A phenylalanine in a loop, just ahead of a helix, is the most distinctive residue of this site, offering an aromatic ring among largely charged and polar neighbors. It belongs to a HEAT repeat domain-containing protein from a candidate division WOR-3 bacterium, and the binder is a nanobody.

Target sequence: MKISIKTDKETLLKILKDGDINKKMKILNKLGDLSEADKIKILLKILEDNSWYLREQATQELAKFGSRIVPRLKKLCNKGFWFTRAAACRTLGEIGDLEGLSTIITLLLNDTNPTVIKEIKMAIKKMAEKNGDNFFIKLKELKDTLDLKKDIYAVLIECLPAFKEKLKEIFEIG

Starting nanobody: QVQLVESGGGLVQVGGSLRLSCVVSGSISSLGNMGWYRQAPGKRREMVADINEEGRKIYAGSVKGRFTISRDNAKKTSYLQMNNVKPEDTGVYYCRLMDDGHYWGQGTQVTVSS

Every structure and binding outcome here is predicted, and none is measured. Numbering runs sequentially along each chain, without an antibody scheme.

At the start, the binder's CDR2 residues D50, N52, R56 and I58 gather around that phenylalanine, target F81. Binder E53 and D99 form salt bridges with target K79, while CDR3 also reaches the helical target residues N78, R85 and N110. Each round makes replacements in the reference, the best binder so far, and is judged against it.

Round 1 makes the CDR2 replacements D50Y and K57W, and predicted affinity decreases sharply. In the reference, D50 lies against target F81 and K57 only grazes it. The variant cannot be placed reliably on the target. Two large rings may crowd the space around F81, but neither is tested alone.

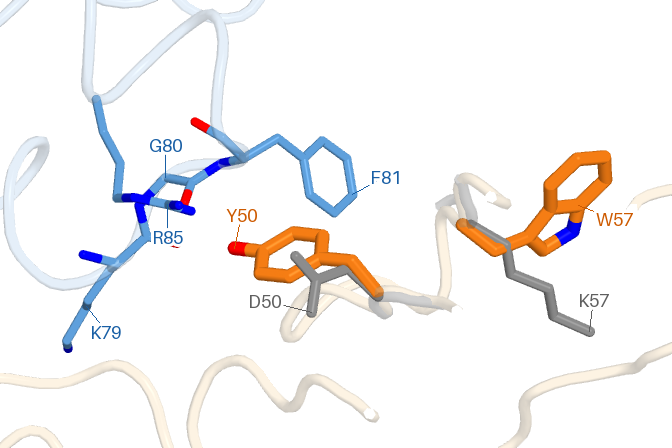
D50Y and K57W are laid onto the earlier pose near target K79, G80, F81 and R85, with old side chains gray, new ones orange and target residues blue. The close-ups each come from a single predicted structure, whose polar contacts are dashed; the text follows the consensus of the predictions, so the two can differ.

Round 2 combines S30Q in CDR1 with E53D and I58F in CDR2. The result is far inferior by the score. S30 brushes target K79, E53 pairs with its charge, and I58 rests on target F81 and F83. No dependable complex emerges for the variant, so it is only an inference that aspartate falls short of the lysine or that phenylalanine fits poorly.

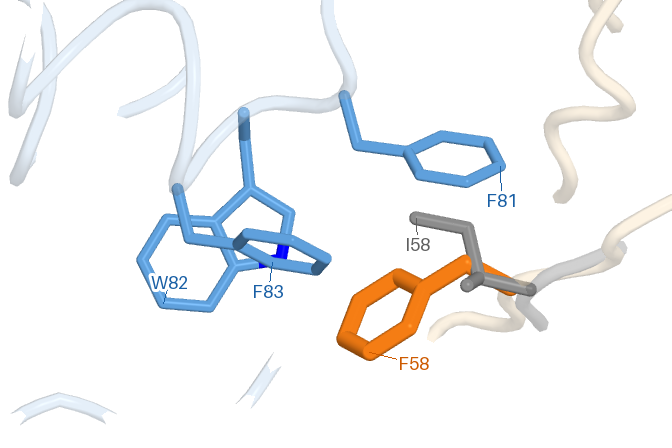
I58F is shown beside target F81, W82 and F83.

Round 3 pairs D50Y with I58M and is predicted to be strongly deleterious. Both original side chains contact target F81, and with them replaced the binding geometry is uncertain. D50Y has now appeared in two poor variants, which casts suspicion on bulk at position 50 without isolating it.

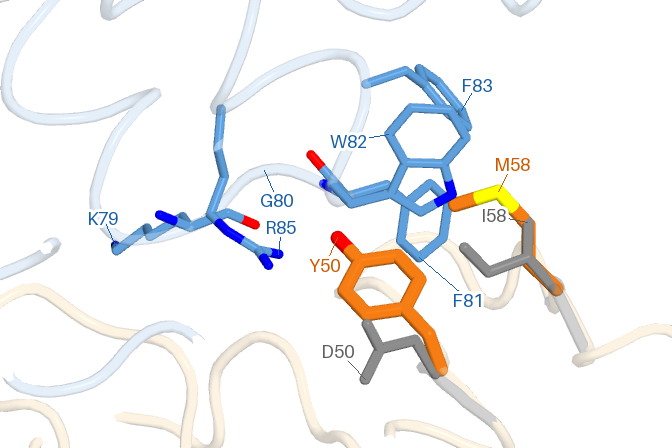
I58M and D50Y are overlaid on the earlier pose, near target F81, F83 and R85.

With N33Y, I51P and R96Y, one in each CDR, round 4 is expected to give a much weaker binder. N33 hydrogen-bonds to the target backbone at K79 and G80, R96 does so at N110, and I51 hardly reaches F81. The variant has no trustworthy placement. The tyrosines may not reproduce those bonds, and proline could distort the strand leading into CDR2.

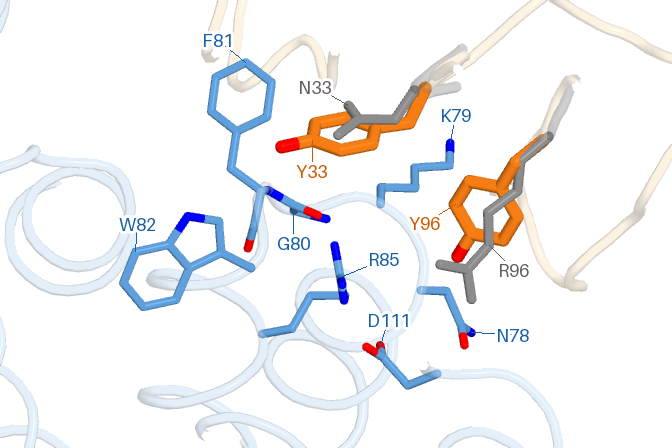
N33Y and R96Y are laid onto the earlier pose, with target K79, G80, F81 and R85.

Round 5 introduces I51E, E53Q and M98D, and predicted affinity decreases steeply. E53Q removes the charge that pairs with target K79, while M98D exchanges a flexible nonpolar chain lying on target N78 and R85 for a short acid. I51, scarcely in contact, may mainly support the nanobody's fold. Without a credible model of the complex, these explanations cannot be separated.

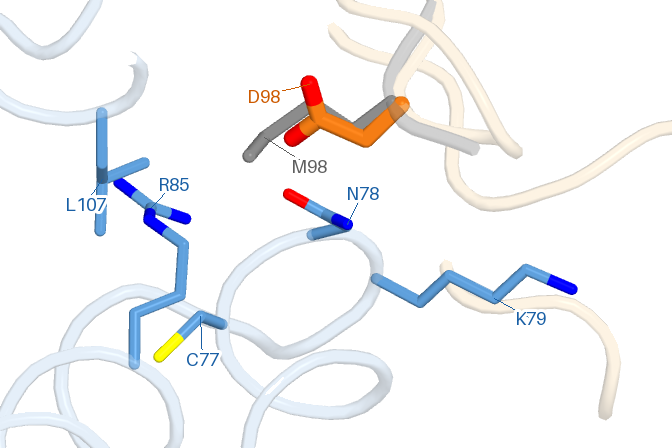
M98D is superposed on the earlier pose, among target N78, K79 and R85.

Round 6 tests R96K alone in CDR3, a replacement predicted to be neutral. The arginine bonds to the backbone of target N110 but sits near the like charge of target R85. Lysine only skims N110, and binder M98 loses its contact with target N78. Those contacts appear to matter little here, and the reference stays.

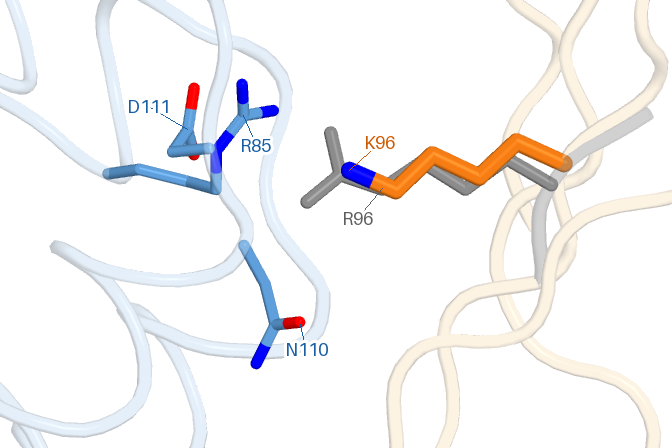
R96K is shown with target R85, N110 and D111.

Round 7 tries R96Q, and predicted affinity is essentially unchanged. Glutamine makes no lasting target contact, and binder H102 loses its hydrogen bond to target N78. Relief from repulsion by R85 might offset the lost bonds, but since lysine is also neutral in effect, the simpler reading is that position 96 contributes little overall. R96 is kept.

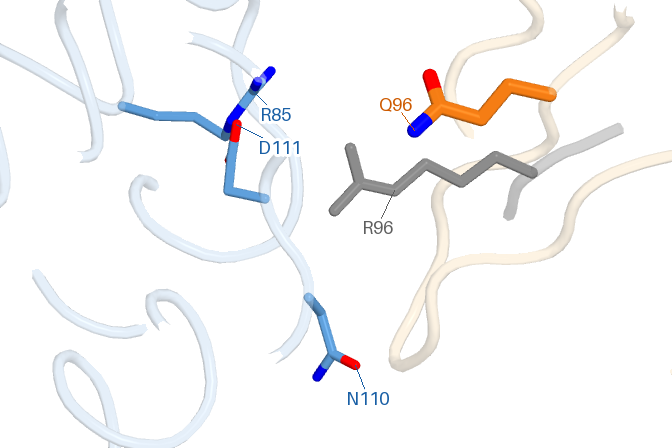
R96Q appears alongside target R85, N110 and D111.

Round 8 places D100P and H102F in CDR3, and the variant is superior by the score. H102 hydrogen-bonds to target N78 and leans on N110, whereas F102 spreads across target L107, N110 and D111. D100 only grazes the target, and P100 makes no steady contact. Binder M98 gains contact with target K79, though the R96 backbone bond and the D99 salt bridge disappear. A nonpolar ring plausibly suits the leucine, but the credit belongs to the pair. Both enter the reference.

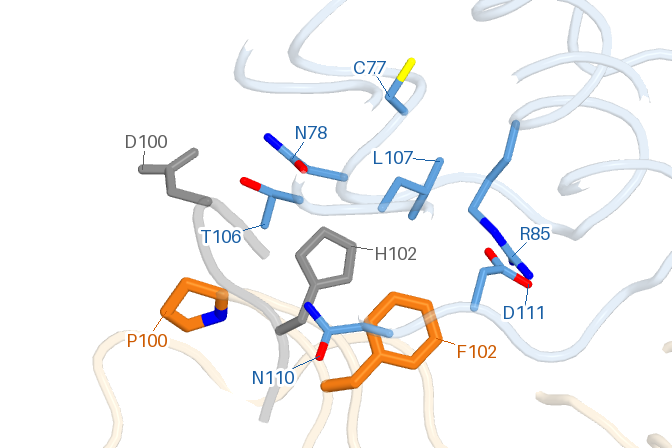
H102F and D100P are shown with target N78, L107, N110 and D111.

Round 9 brings D50N, I51F and D99E, together predicted to be highly deleterious. Of the original residues, only D50 sits firmly against the target, at F81. The variant finds no convincing binding position. A disturbed fit around F81 or excess bulk at position 51 could be responsible.

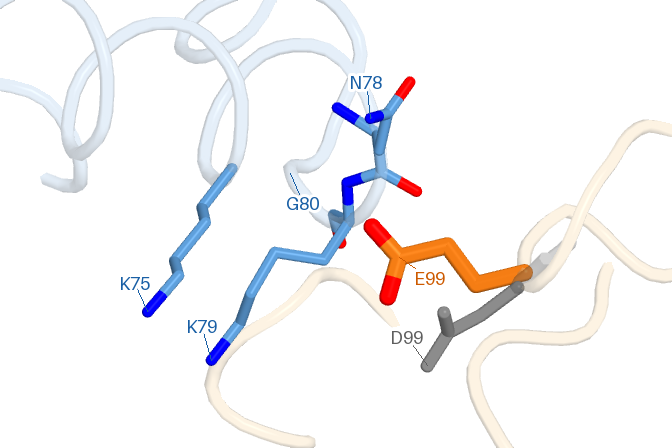
D99E is laid onto the earlier pose near target K75, N78, K79 and G80.

Round 10 makes the single replacement P100G, and predicted affinity increases. Neither residue holds a steady contact with the target, so contacts do not explain the gain. Glycine allows backbone angles that proline forbids, which may let CDR3 settle more comfortably. G100 is carried forward.

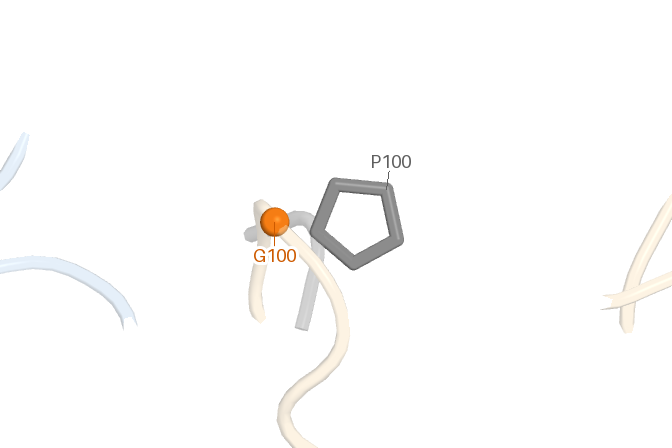
P100G is shown with no target residue close enough to be drawn.

In round 11, I58L, M98L and D99N yield a design far inferior by the score. L58 still meets target F81 and F83, L98 keeps methionine's contacts with target N78, K79 and R85, and N99 brushes N78 and K79 where D99 has no stable partner. These contacts leave the loss unexplained, a reminder that conservative replacements can be costly even when their neighbors stay the same.

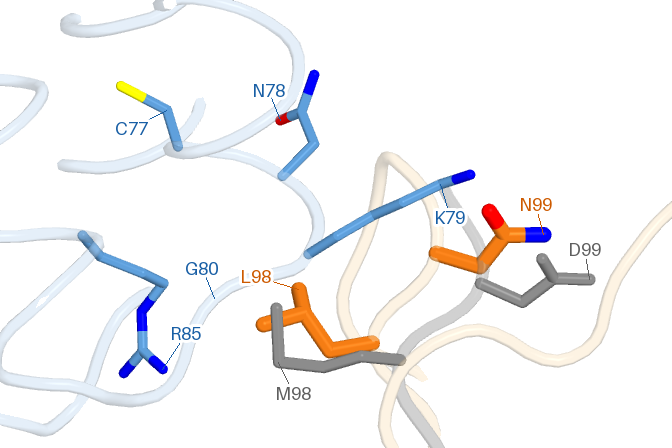
M98L and D99N appear beside target N78, K79 and R85.

Round 12 applies N33V, E53H and I58T, and a much weaker binder is expected. In the current reference, N33 bonds to the backbone of target K79, E53 just reaches that lysine, and I58 covers target F81 and F83. The variant's placement is unresolved. Threonine may be too small and polar for those rings, though the other changes could contribute.

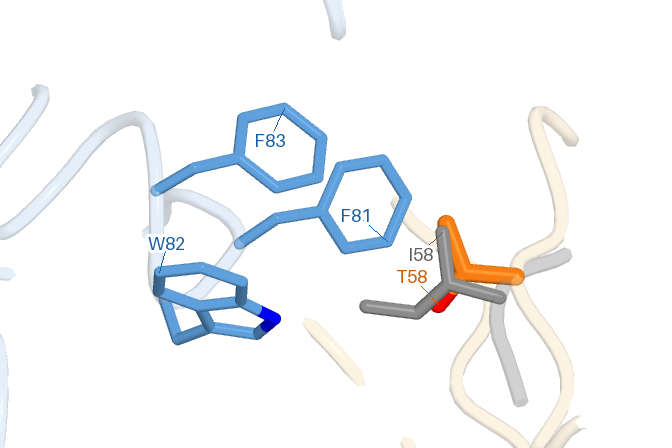
I58T is shown next to target F81, W82 and F83.

Round 13 tests S30D in CDR1, which comes out about level by the score. Serine has no persistent target contact, and aspartate makes only glancing contact with target K79. Opposite charges that meet so loosely probably gain little, and the reference is unchanged.

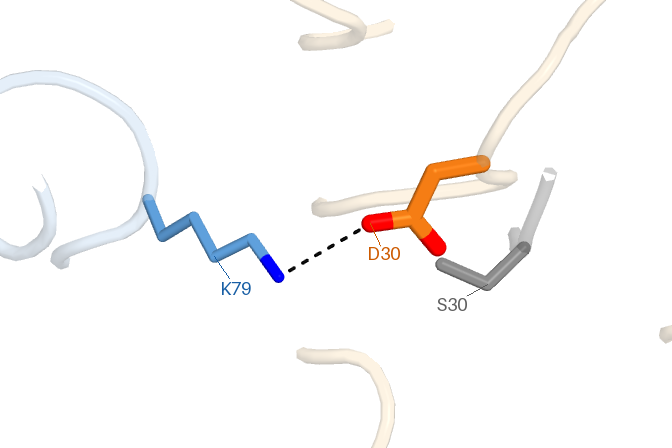
S30D is shown with target K79.

Round 14 combines S30D with N33L and M98L, and the set is predicted to be beneficial. L33 gives up asparagine's bond to the backbone of target K79 and lies against F81, a natural partner for a nonpolar chain. L98 retains target N78, K79 and R85, while D30 holds no contact. Elsewhere, binder G100 gains a backbone-to-backbone hydrogen bond with target N78, and binder E54 gains a salt bridge with target K45, although it also nears the like charge of E48.

All three replacements join the reference. N33L is an appealing explanation but is not isolated. Since L98 is tolerated here, the loss in round 11 more likely involves I58L or D99N.

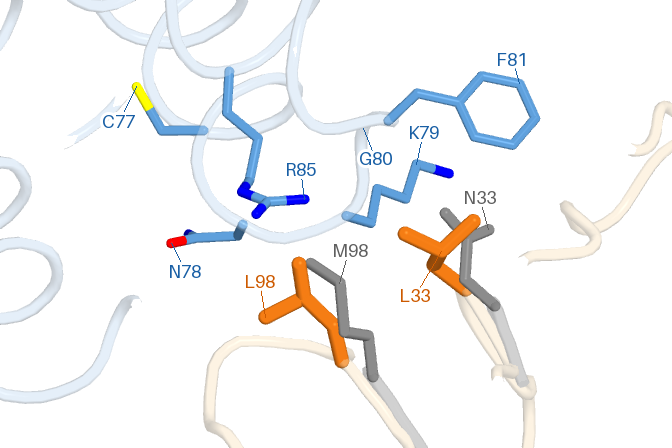
M98L and N33L are shown among target N78, K79, F81 and R85.

Round 15 makes L33F, R56Y and D99E, and predicted affinity decreases greatly. F33 extends from target F81 to K79 and G80, E99 forms a salt bridge with K79, and binder F102 reaches target R85. However, Y56 keeps the F81 contact without arginine's hydrogen bond to the backbone of target E48, and binder E54 parts from target K45 and E48. Losing that polar edge may outweigh the added contacts.

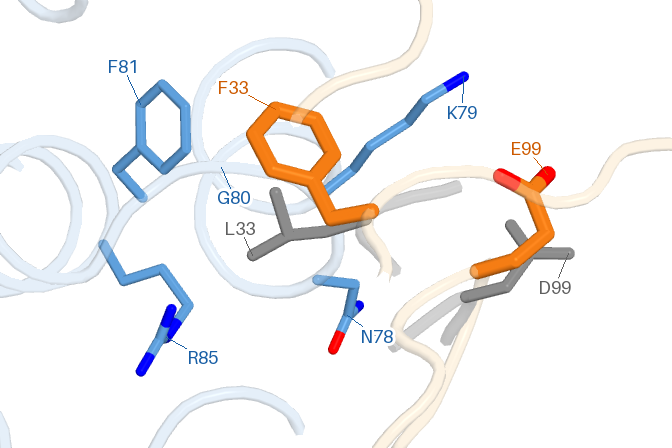
L33F and D99E appear with target K79, G80 and F81.

Round 16 tries I58A alone, which is predicted to be deleterious. Isoleucine spans target F81 and F83, whereas alanine reaches only F81. This single change suggests that nonpolar contact with the second ring is worth keeping.

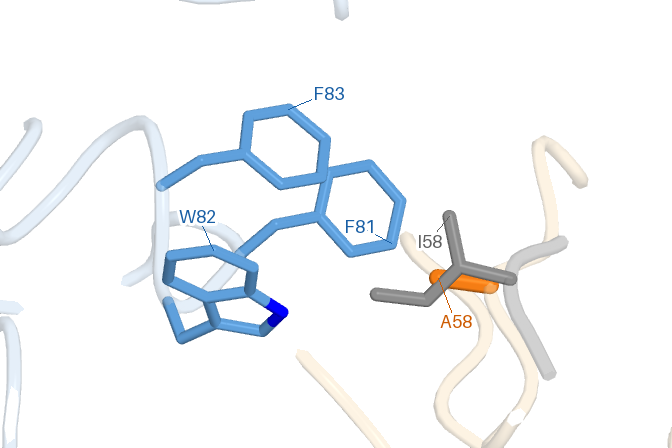
I58A is shown against target F81, W82 and F83.

Round 17 introduces E53Q, I58R and D99K, giving what is expected to be a far weaker binder. In this reference, E53 forms a salt bridge with target K79, I58 sits on the aromatic pair, and D99 grazes target N78. No reliable complex is modelled for the variant. Its more positive surface probably suits K79 and R85 poorly, and arginine brings charge to a nonpolar contact.

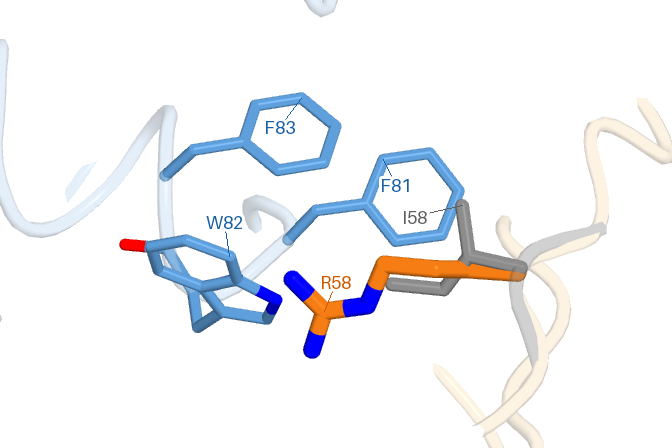
I58R is overlaid on the earlier pose beside target F81, W82 and F83.

Round 18 makes the CDR2 replacement N52Q, and the design is inferior by the score. Glutamine still touches target F81, but the salt bridges from binder E53 to target K79 and from binder E54 to target K45 both vanish. The extra methylene may shift the loop enough to misalign these neighbors.

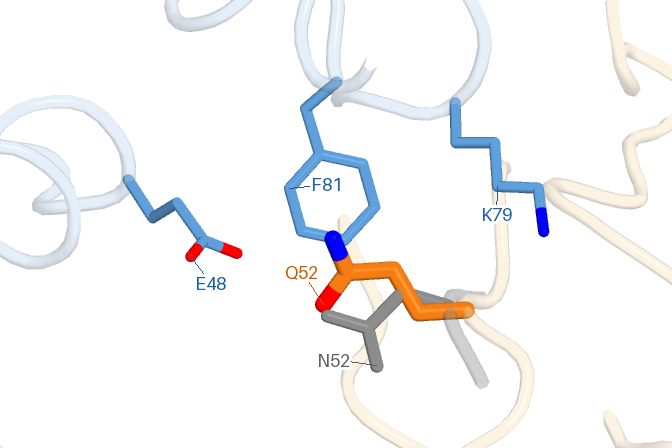
N52Q is shown with target E48, K79 and F81.

The best design overall is the reference from round 14, far superior to the start by the score and with a confidently modelled interface. It carries S30D, N33L, M98L, D100G (by way of proline) and H102F.

Final nanobody: QVQLVESGGGLVQVGGSLRLSCVVSGSISDLGLMGWYRQAPGKRREMVADINEEGRKIYAGSVKGRFTISRDNAKKTSYLQMNNVKPEDTGVYYCRLLDGGFYWGQGTQVTVSS

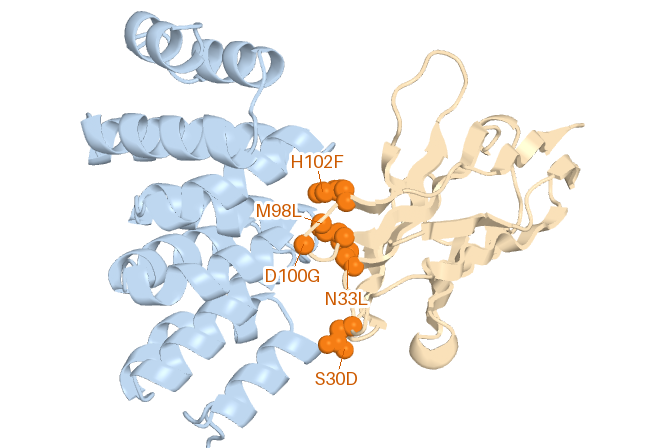
The whole final complex shows the target in pale blue and the binder in pale orange, with side chains that differ from the start as orange spheres.

The predictions favor a binder that surrounds target F81 with closely fitted side chains: leucine at 33, compact D50 and N52, R56 with its bond to the target E48 backbone, and isoleucine at 58 reaching across to target F83. Acids at binder positions 53 and 54 complement target K79 and K45. In CDR3, they favor a nonpolar chain at 98 against target N78, K79 and R85, glycine over proline at 100, and phenylalanine at 102 against target L107, N110 and D111. Position 96 accepts lysine or glutamine in place of arginine, and position 30 accepts serine or aspartate.

The clearest things to avoid, because they are tested singly, are trimming position 58 to alanine and lengthening position 52. With less certainty, since they come in combinations, the predictions also disfavor aromatic bulk at 33, 50 or 56, replacing I51, and trading the binder's acids for neutral or positive residues near target K79.